# Mutating a helical minibinder against a Streptomyces GAF domain protein

The starting design was a 92-residue minibinder that rested its second and third helices against a mostly helical face of a GAF domain-containing protein from Streptomyces.

Target: MPGPEPTLTETTRHAALMDLVDAVTTALLSGPVGDPAGVLERAAGVLHGRFADWVVADVAGAARLSRTTVLAPSDSVAGARDVAAQDPVACPLVVEAARGGSTALPVRPEDPDAFGRDTSGAPILVRANVTSLLCVPLTTAPGPVQGVLTLFRSGARRAFSMAEAQAMDMMSRHLALAMGAPR

Starting design: DIDDYKEYFKEARKIVQKLFKLVKGDDSNEGFSRPARKAIRIFQKINDFAPKNKKDKHLTKIIRTIFDDYLPFIQKLYDIFKRFKKKKKKKD

The two are predicted to dock like this:
């Protein structure tokens, strides 16, 4: 059996990841740096749709996380409103990412409460039909976590791959730096 | 500072030039040459964002960090594409 060699499919996947990296980097650099919510809003806009069905951004302040961006499918307006109203501390997945600061990995949601519940008590991950997610701490490690990006894929969409998670992990350092030069 | 910044882009330019030479004029092989052309465009984009005000230390640090992470990614793509082209040529 010959050793590993690139396939046409593998080359196409690398090109798609490079397009994503290009788009996120462009969004990061095309507006003001040092504005955490603005940086994440621009990055979320690029990730939403083509890469993820939902993008949720939380900014780490001195004492607490603040939800600053929620992007959702167009048929999920009521759900997006409920997610935007959540206190991030009610989302164990987000709290653990903010606390740990470790590399983002593909997470299969086994706990329906990992992203909290809506106002009627329904688990968000169930209501949004989340079948794959990434929860990405934004840090220049060993520095503090500056924020958390949570990405959902729903339905029959292909689950996030390790390569996709690694690309997000790489970009998390860039986003963390752009969000705020610590004073 | 300015000299460190030029040195970082010098190394990336060498790799991009090698990649460009490898894909130049090869339109019959879009599955293999297209990712290489995208890598060249991405590097050009990053280079265009380089700070015009060389005293902007925060922006310089961000661009250097992006560049440092992106350079191995470009190198990996170059190595993959180079192996693909070699095997295709040896097929005849």
């Amino acid at each position: 059996m010959p050793g590993p060699e690139p396939t046409l499919t593998e080359t196409t996947r690398h090109a798609a990841l490079m397009d994503l990296v290009d788009a996120v980097t462009t969004a990061l650099l095309s507006g003001p740096v040092g504005d955490p919510a603005g940086v994440l809003e621009r990055a979320a806009g690029v990730l939403h749709g083509r890469f993820a069905d939902w993008v949720v951004a939380d900014v780490a302040g001195a004492a607490r996380l603040s939800r600053t961006t929620v992007l959702a499918p167009s048929d999920s307006v009521a759900g997006a409103r409920d997610v935007a109203a959540q206190d991030p501390v009610a989302c164990p997945l987000v709290v653990e990412a903010a606390r740990g600061g470790s590399t983002a990995l593909p997470v299969r949601p086994e706990d329906p409460d990992a992203f909290g519940r809506d106002t009627s008590g329904a688990p968000i991950l169930v209501r949004a039909n989340v079948t794959s997610l990434l929860c990405v701490p934004l840090t220049t490690a060993p520095g503090p976590v500056q924020g958390v990006l949570t990405l959902f894929r729903s339905g029959a969409r292909r689950a996030f791959s390790m390569a996709e998670a690694q690309a997000m992990d790489m970009m998390s350092r860039h986003l963390a730096l752009a969000m705020g030069a610590p004073r | 500072d300015i000299d460190d910044y030029k040195e970082y882009f010098k190394e990336a330019r060498k790799i991009v030039q090698k990649l460009f030479k490898l894909v130049k004029g090869d339109d019959s092989n879009e599955g293999f040459s297209r990712p290489a052309r995208k890598a060249i465009r991405i590097f050009q984009k990053i280079n265009d964002f380089a700070p015009k005000n060389k005293k902007d230390k925060h922006l310089t640090k961000i661009i250097r960090t992006i560049f440092d992470d992106y350079l191995p990614f470009i190198q990996k793509l170059y190595d993959i594409f180079k192996r693909f082209k070699k095997k295709k040529k040896k097929k005849d």

Binder helix 2 ran along the target from Leu8 to Leu29, with Lys38 and Lys45 paired to target Asp19 and Asp22. Helix 3 covered target Met18, Val21 and the stretch from Met170 to Ala181. All structures and binding outcomes here were computed rather than measured. Each variant carried mutations in the binder and was built on the running best.

## p.His58Ala/p.Phe73Met

Binder His58 hydrogen-bonded to the backbone of target Leu177 and touched Ala181, while Phe73 lay against target Met18. With both mutations installed, the design was predicted to be a superior binder and became the running best.

Ala58 kept only the Ala181 contact. Met73 reached target Met18, Val21 and Met170, and its backbone hydrogen-bonded to His14. A flexible methionine may fit this greasy patch better than a rigid ring, though neither mutation was tested alone.

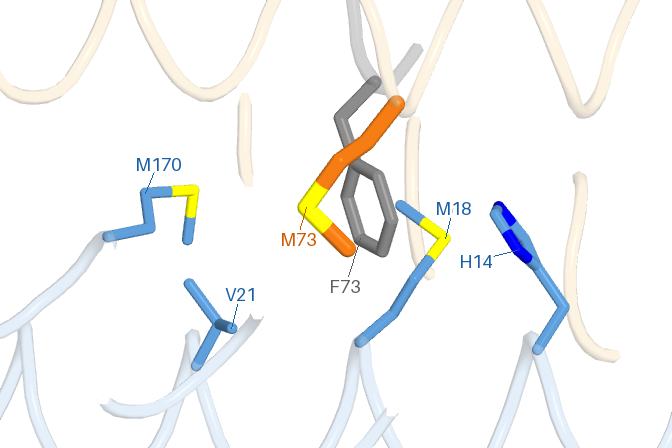
Binder p.Phe73Met near target His14, Met18, Val21 and Met170, with the old side chain gray, the new one orange and target residues blue. Throughout, dashed lines are the polar contacts of just the one model drawn; only those that persist from model to model count as bonds in the text.

## p.Lys38Arg/p.Ile66Met

Lys38 now formed salt bridges with target Asp19 and Asp22, and Ile66 sat against target Thr25, Leu29 and His174. Judged against the running best, the pair conferred greatly diminished predicted binding.

No reliable binding orientation emerged, so there were no contacts to explain the loss, even though one swap preserved charge and the other hydrophobicity.

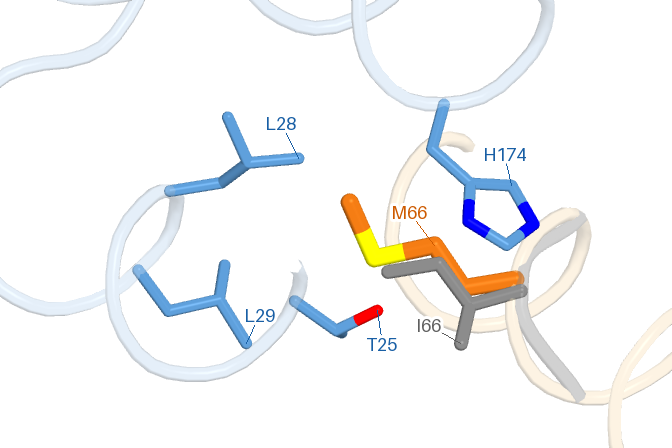
Binder p.Ile66Met with target Thr25, Leu28, Leu29 and His174.

## p.Ile42Thr/p.Ile66Met

Ile42 touched target Met18 and Asp22, and Ile66 occupied its site by target Thr25, Leu29 and His174. For this pair, predicted binding was much lower.

Met66 additionally reached target Leu28, but the binder shifted. Thr42 found no consistent partner, and Lys38 lost its bridge to target Asp19. The longer methionine may have pushed the helices out of register.

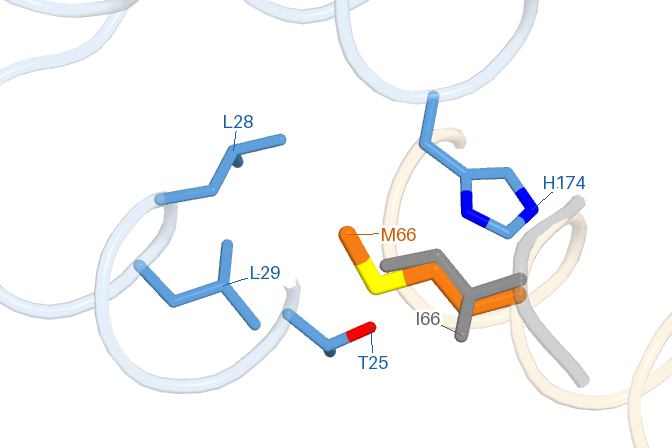
Binder p.Ile66Met among target Thr25, Leu28, Leu29 and His174.

## p.Ile42Thr/p.Ile80Leu

Ile42 again started against target Met18 and Asp22, while Ile80 touched target Pro6. This combination tended to improve modelled binding, and it became the running best.

Thr42 hydrogen-bonded to target Asp22, a sensible partner for a hydroxyl, and Leu80 settled against target Glu10 and Thr11. Either could have helped. Since Thr42 was tolerated here, Met66 looked the likelier problem in the previous variant.

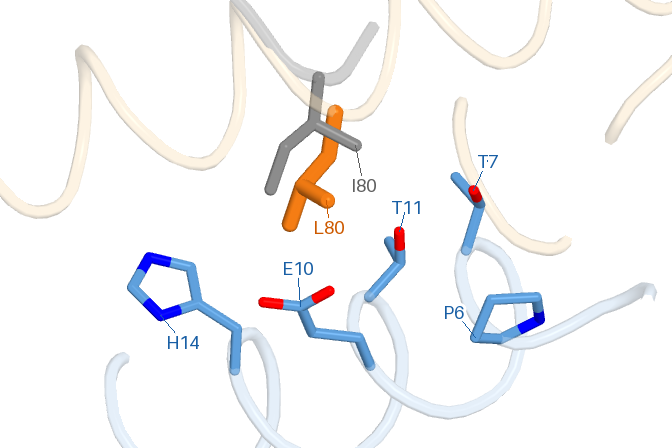
Binder p.Ile80Leu with target Pro6, Thr7, Glu10, Thr11 and His14.

## p.Lys45His/p.Asp69Gln

Lys45 paired with target Asp22. Asp69 bridged to target Arg173, hydrogen-bonded to His174 and touched Met170. Basically, these mutations pushed predicted binding sharply downward.

The complex could not be modelled with confidence. Glutamine is neutral and histidine mostly so, so losing charge pairing on both helices was a plausible cause.

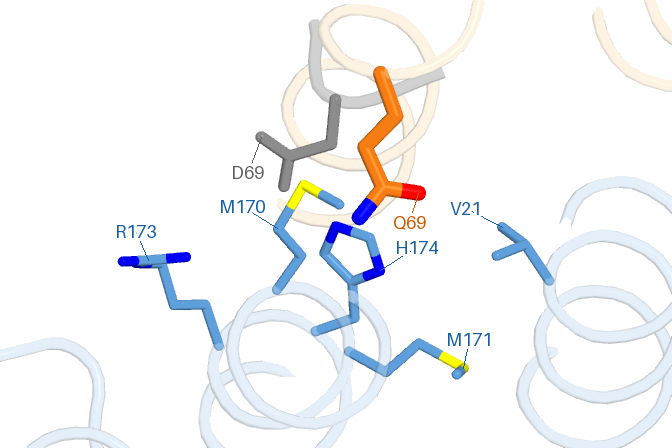
Binder p.Asp69Gln with target Val21, Met170, Met171, Arg173 and His174.

## p.Lys38Leu/p.Lys61Tyr

Lys38 formed a salt bridge with target Asp19, and Lys61 leaned on target Leu177. The binder bearing both mutations was expected to stick far worse than the running best.

Both new residues kept the same neighbours, but Leu38 could not balance the aspartate's charge. The bridge from binder Lys76 to target Glu10 also disappeared. The weakened electrostatics may have driven the loss.

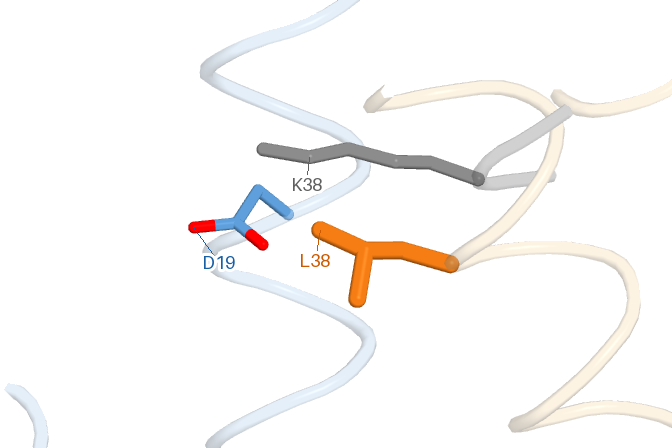
Binder p.Lys38Leu beside target Asp19.

## p.Lys61Ile/p.Leu80Ile

Lys61 rested on target Leu177, and Leu80 on target Glu10 and Thr11. With these mutations installed, the design was predicted to be a far inferior binder.

Ile61 still met Leu177, but Ile80 returned to target Pro6 and the binder moved, separating Phe32 from target Leu8 and Tyr70 from target Met18. Those contacts had appeared alongside Leu80, suggesting that leucine's shape helped seat the binder, although Ile61 could also have contributed.

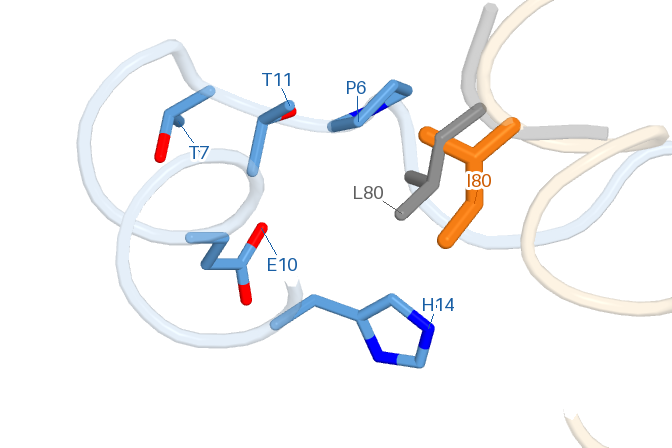
Binder p.Leu80Ile with target Pro6, Thr7, Glu10, Thr11 and His14.

## p.Tyr70Arg/p.Met73Ile

Tyr70 covered target Met18 and Val21, which Met73 also touched along with His14, Leu17 and Met170. Compared with the running best, the pair conferred much weaker computed binding.

Arg70 turned to target Asp22, which lost its bridge to binder Lys45, and Ile73 made no lasting contact. The variant apparently gave up hydrophobic burial just to exchange one salt bridge for another.

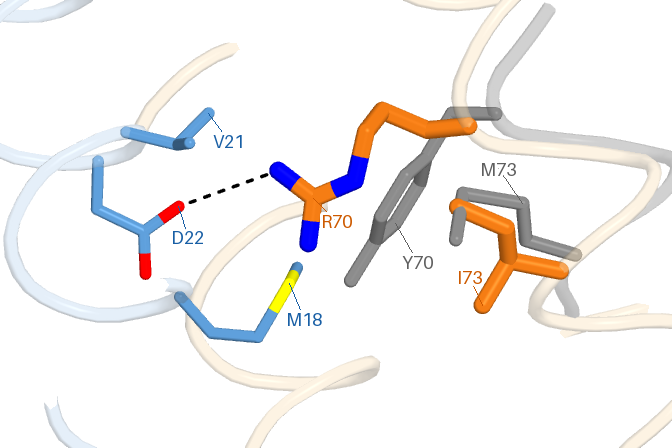
Binder p.Tyr70Arg/p.Met73Ile with target Met18, Val21 and Asp22, the old binder overlaid on the new pose.

## p.Ile62Phe/p.Leu77Val

Ile62 nestled among target Val33, Leu177 and Ala178, while Leu77 touched target His14 and Met18. For this variant, predicted binding was far lower.

Phe62 left Val33 and picked up target Leu29 and His174. Val77 fell short of Met18, and binder Met73 lost its backbone hydrogen bond. Adding bulk at one site while removing it at another may have spoiled the fit of helix 3.

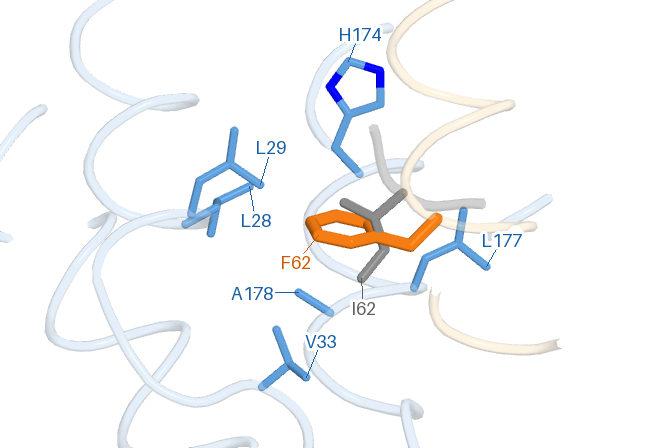
Binder p.Ile62Phe with target Leu28, Leu29, Val33, His174, Leu177 and Ala178.

## p.Lys61Glu/p.Met73Gln

Lys61 lay on target Leu177, and Met73 filled the patch around target Met18. Together, these mutations tended to worsen modelled binding.

Glu61 kept the Leu177 contact. Gln73 added a hydrogen bond to target His14 but gave up Leu17, Val21 and Met170. Glutamine is close to methionine in length, so its polarity probably suited the patch less well. The contacts did not reveal what the charge reversal contributed.

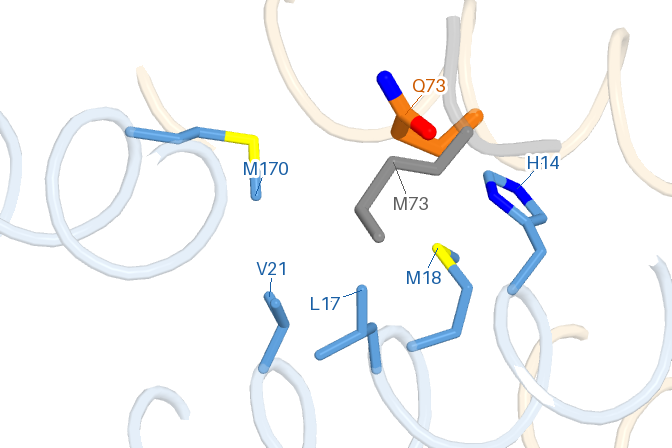
Binder p.Met73Gln with target His14, Leu17, Met18, Val21 and Met170.

## p.Thr65Ala/p.Phe84Tyr

Thr65 touched target His174 and Leu177, whereas Phe84 only grazed target Thr7. Basically, the pair pushed predicted binding strongly upward and became the running best.

Ala65 made a backbone hydrogen bond to His174, and binder Ile63 and Ile66 came against target Leu29. Tyr84 merely brushed target Glu5 and Thr7. A smaller, helix-friendly residue at 65 may have let helix 3 sit closer, but the two effects were not separated.

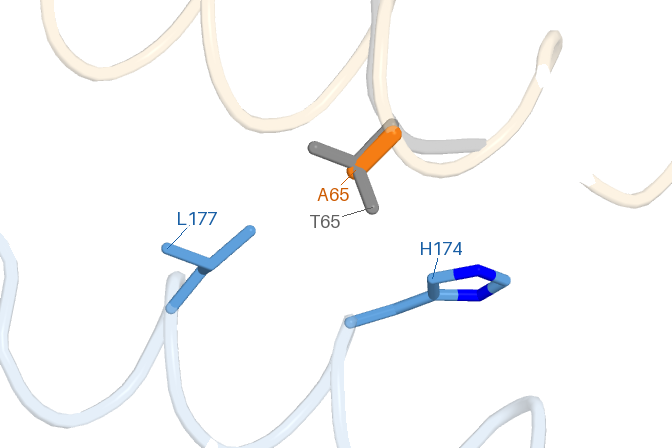
Binder p.Thr65Ala beside target His174 and Leu177.

## p.Phe32Leu/p.Lys38Arg

Phe32 spanned target Thr7, Leu8 and Thr11, and Lys38 paired with target Asp19. The binder bearing these mutations was predicted to hold the target much less well than the running best.

Leu32 no longer reached Thr7, and Arg38 touched Asp19 without forming a salt bridge. Lys76 lost target Glu10 too. Both variants containing Arg38 fared badly, hinting that lysine's geometry mattered as well as its charge.

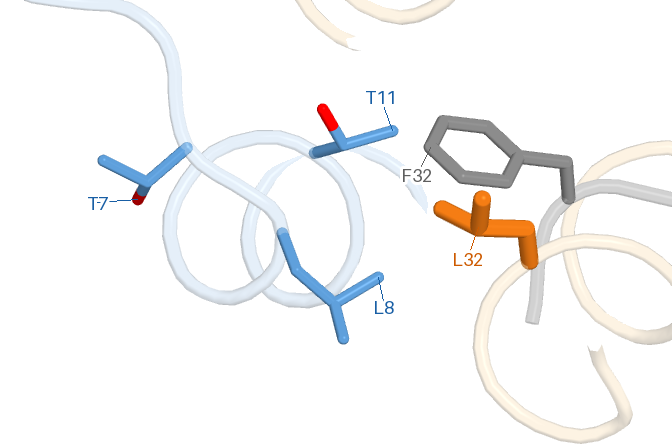
Binder p.Phe32Leu with target Thr7, Leu8 and Thr11.

## p.Ile66Met/p.Tyr70Lys

Ile66 contacted target Thr25, Leu29 and His174, and Tyr70 covered target Met18 and Val21. With both replacements installed, the model predicted a much poorer binder.

Met66 again added target Leu28. Lys70 left the hydrophobic patch for target Asp22, and binder Lys45 lost its bridge there. As with Arg70, the new positive charge seemed to compete for an acid that already had a partner.

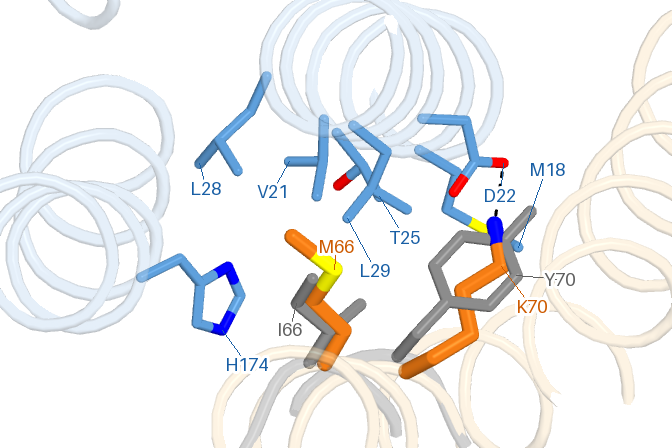
Binder p.Ile66Met/p.Tyr70Lys with target Met18, Val21, Asp22, Thr25, Leu28, Leu29 and His174.

## p.Tyr70Lys/p.Lys88Val

Tyr70 lay over target Met18 and Val21, while Lys88 had no regular contact with the target. Judged against the running best, this pair conferred greatly reduced predicted binding.

Val88 also stayed clear of the target, and Lys70 went to target Asp22 and Thr25. Losing the ring was therefore the likelier cause, and the new salt bridge did not appear to compensate.

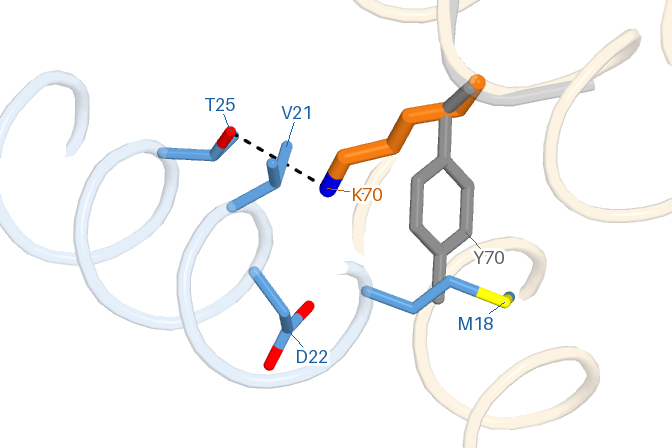
Binder p.Tyr70Lys with target Met18, Val21, Asp22 and Thr25.

## p.Tyr70Ala/p.Leu77Val

Tyr70 and Leu77 both touched target Met18, the former also meeting Val21 and the latter His14. For this pair, computed binding was much lower.

Ala70 lost touch with the target, and Val77 only skimmed target His14 and Ala15. The binder shifted, pulling Phe32 off target Thr7 and Leu8. No charge was added this time, which pointed to a need for bulk around Met18.

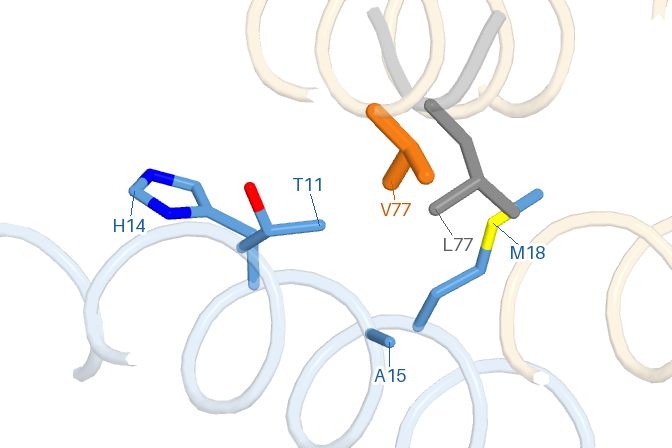
Binder p.Leu77Val with target Thr11, His14, Ala15 and Met18.

## p.Phe32Tyr/p.Met73Ala

Phe32 sat on target Thr7, Leu8 and Thr11, and Met73 reached across target His14, Leu17, Met18, Val21 and Met170. This combination tended to worsen predicted binding severely.

Tyr32 retained only Thr11, and Ala73 only its backbone hydrogen bond to His14. Removing the methionine probably left the hydrophobic patch underfilled, and the added hydroxyl may have fitted poorly near Leu8.

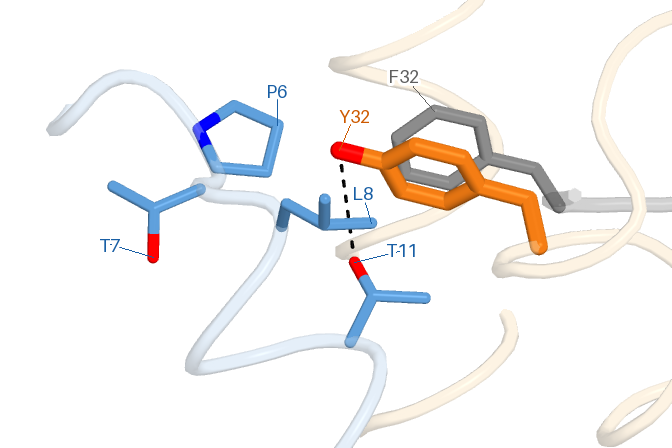
Binder p.Phe32Tyr with target Pro6, Thr7, Leu8 and Thr11.

## The final design and what this target wants

The best design overall carried p.Ile42Thr/p.His58Ala/p.Thr65Ala/p.Phe73Met/p.Ile80Leu/p.Phe84Tyr. Its interface was modelled with confidence, and its predicted binding was far better than that of the starting design.

Final design: DIDDYKEYFKEARKIVQKLFKLVKGDDSNEGFSRPARKAIRTFQKINDFAPKNKKDKALTKIIRAIFDDYLPMIQKLYDLFKRYKKKKKKKD

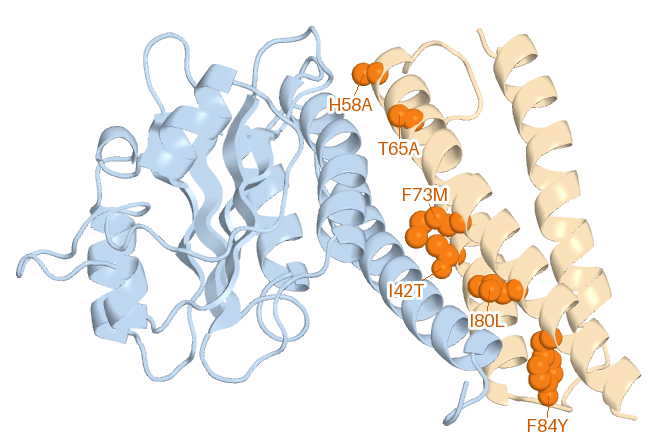
The final complex, with the target pale blue, the binder pale orange and side chains that differ from the start shown as orange spheres.

Because mutations came in pairs, each positional preference is an inference. The predictions favored a well-filled hydrophobic centre around target Met18 and Val21, supplied by an aromatic Tyr70, a flexible Met73 and Leu77. Further along, they favored compact, branched Ile62 and Ile66 near target Val33, Leu29 and Leu177, with a small Ala65 against target His174. At the other end, Phe32 and Leu80 suited the region around target Thr7 and Thr11.

Around that core, the predictions favored matched polar partners: binder Lys38 with target Asp19, Thr42 and Lys45 with Asp22, Asp69 with Arg173 and His174, and Lys76 with Glu10. Lys61 was also best left alone, although its contacts did not explain why.

They disfavored shrinking the residues over target Met18, putting a positive charge at binder position 70 or a polar side chain at 73, enlarging 62 or 66, and removing the charges at 38, 45 and 69. Even conservative swaps deserved caution, since a new contact often came at the cost of established ones.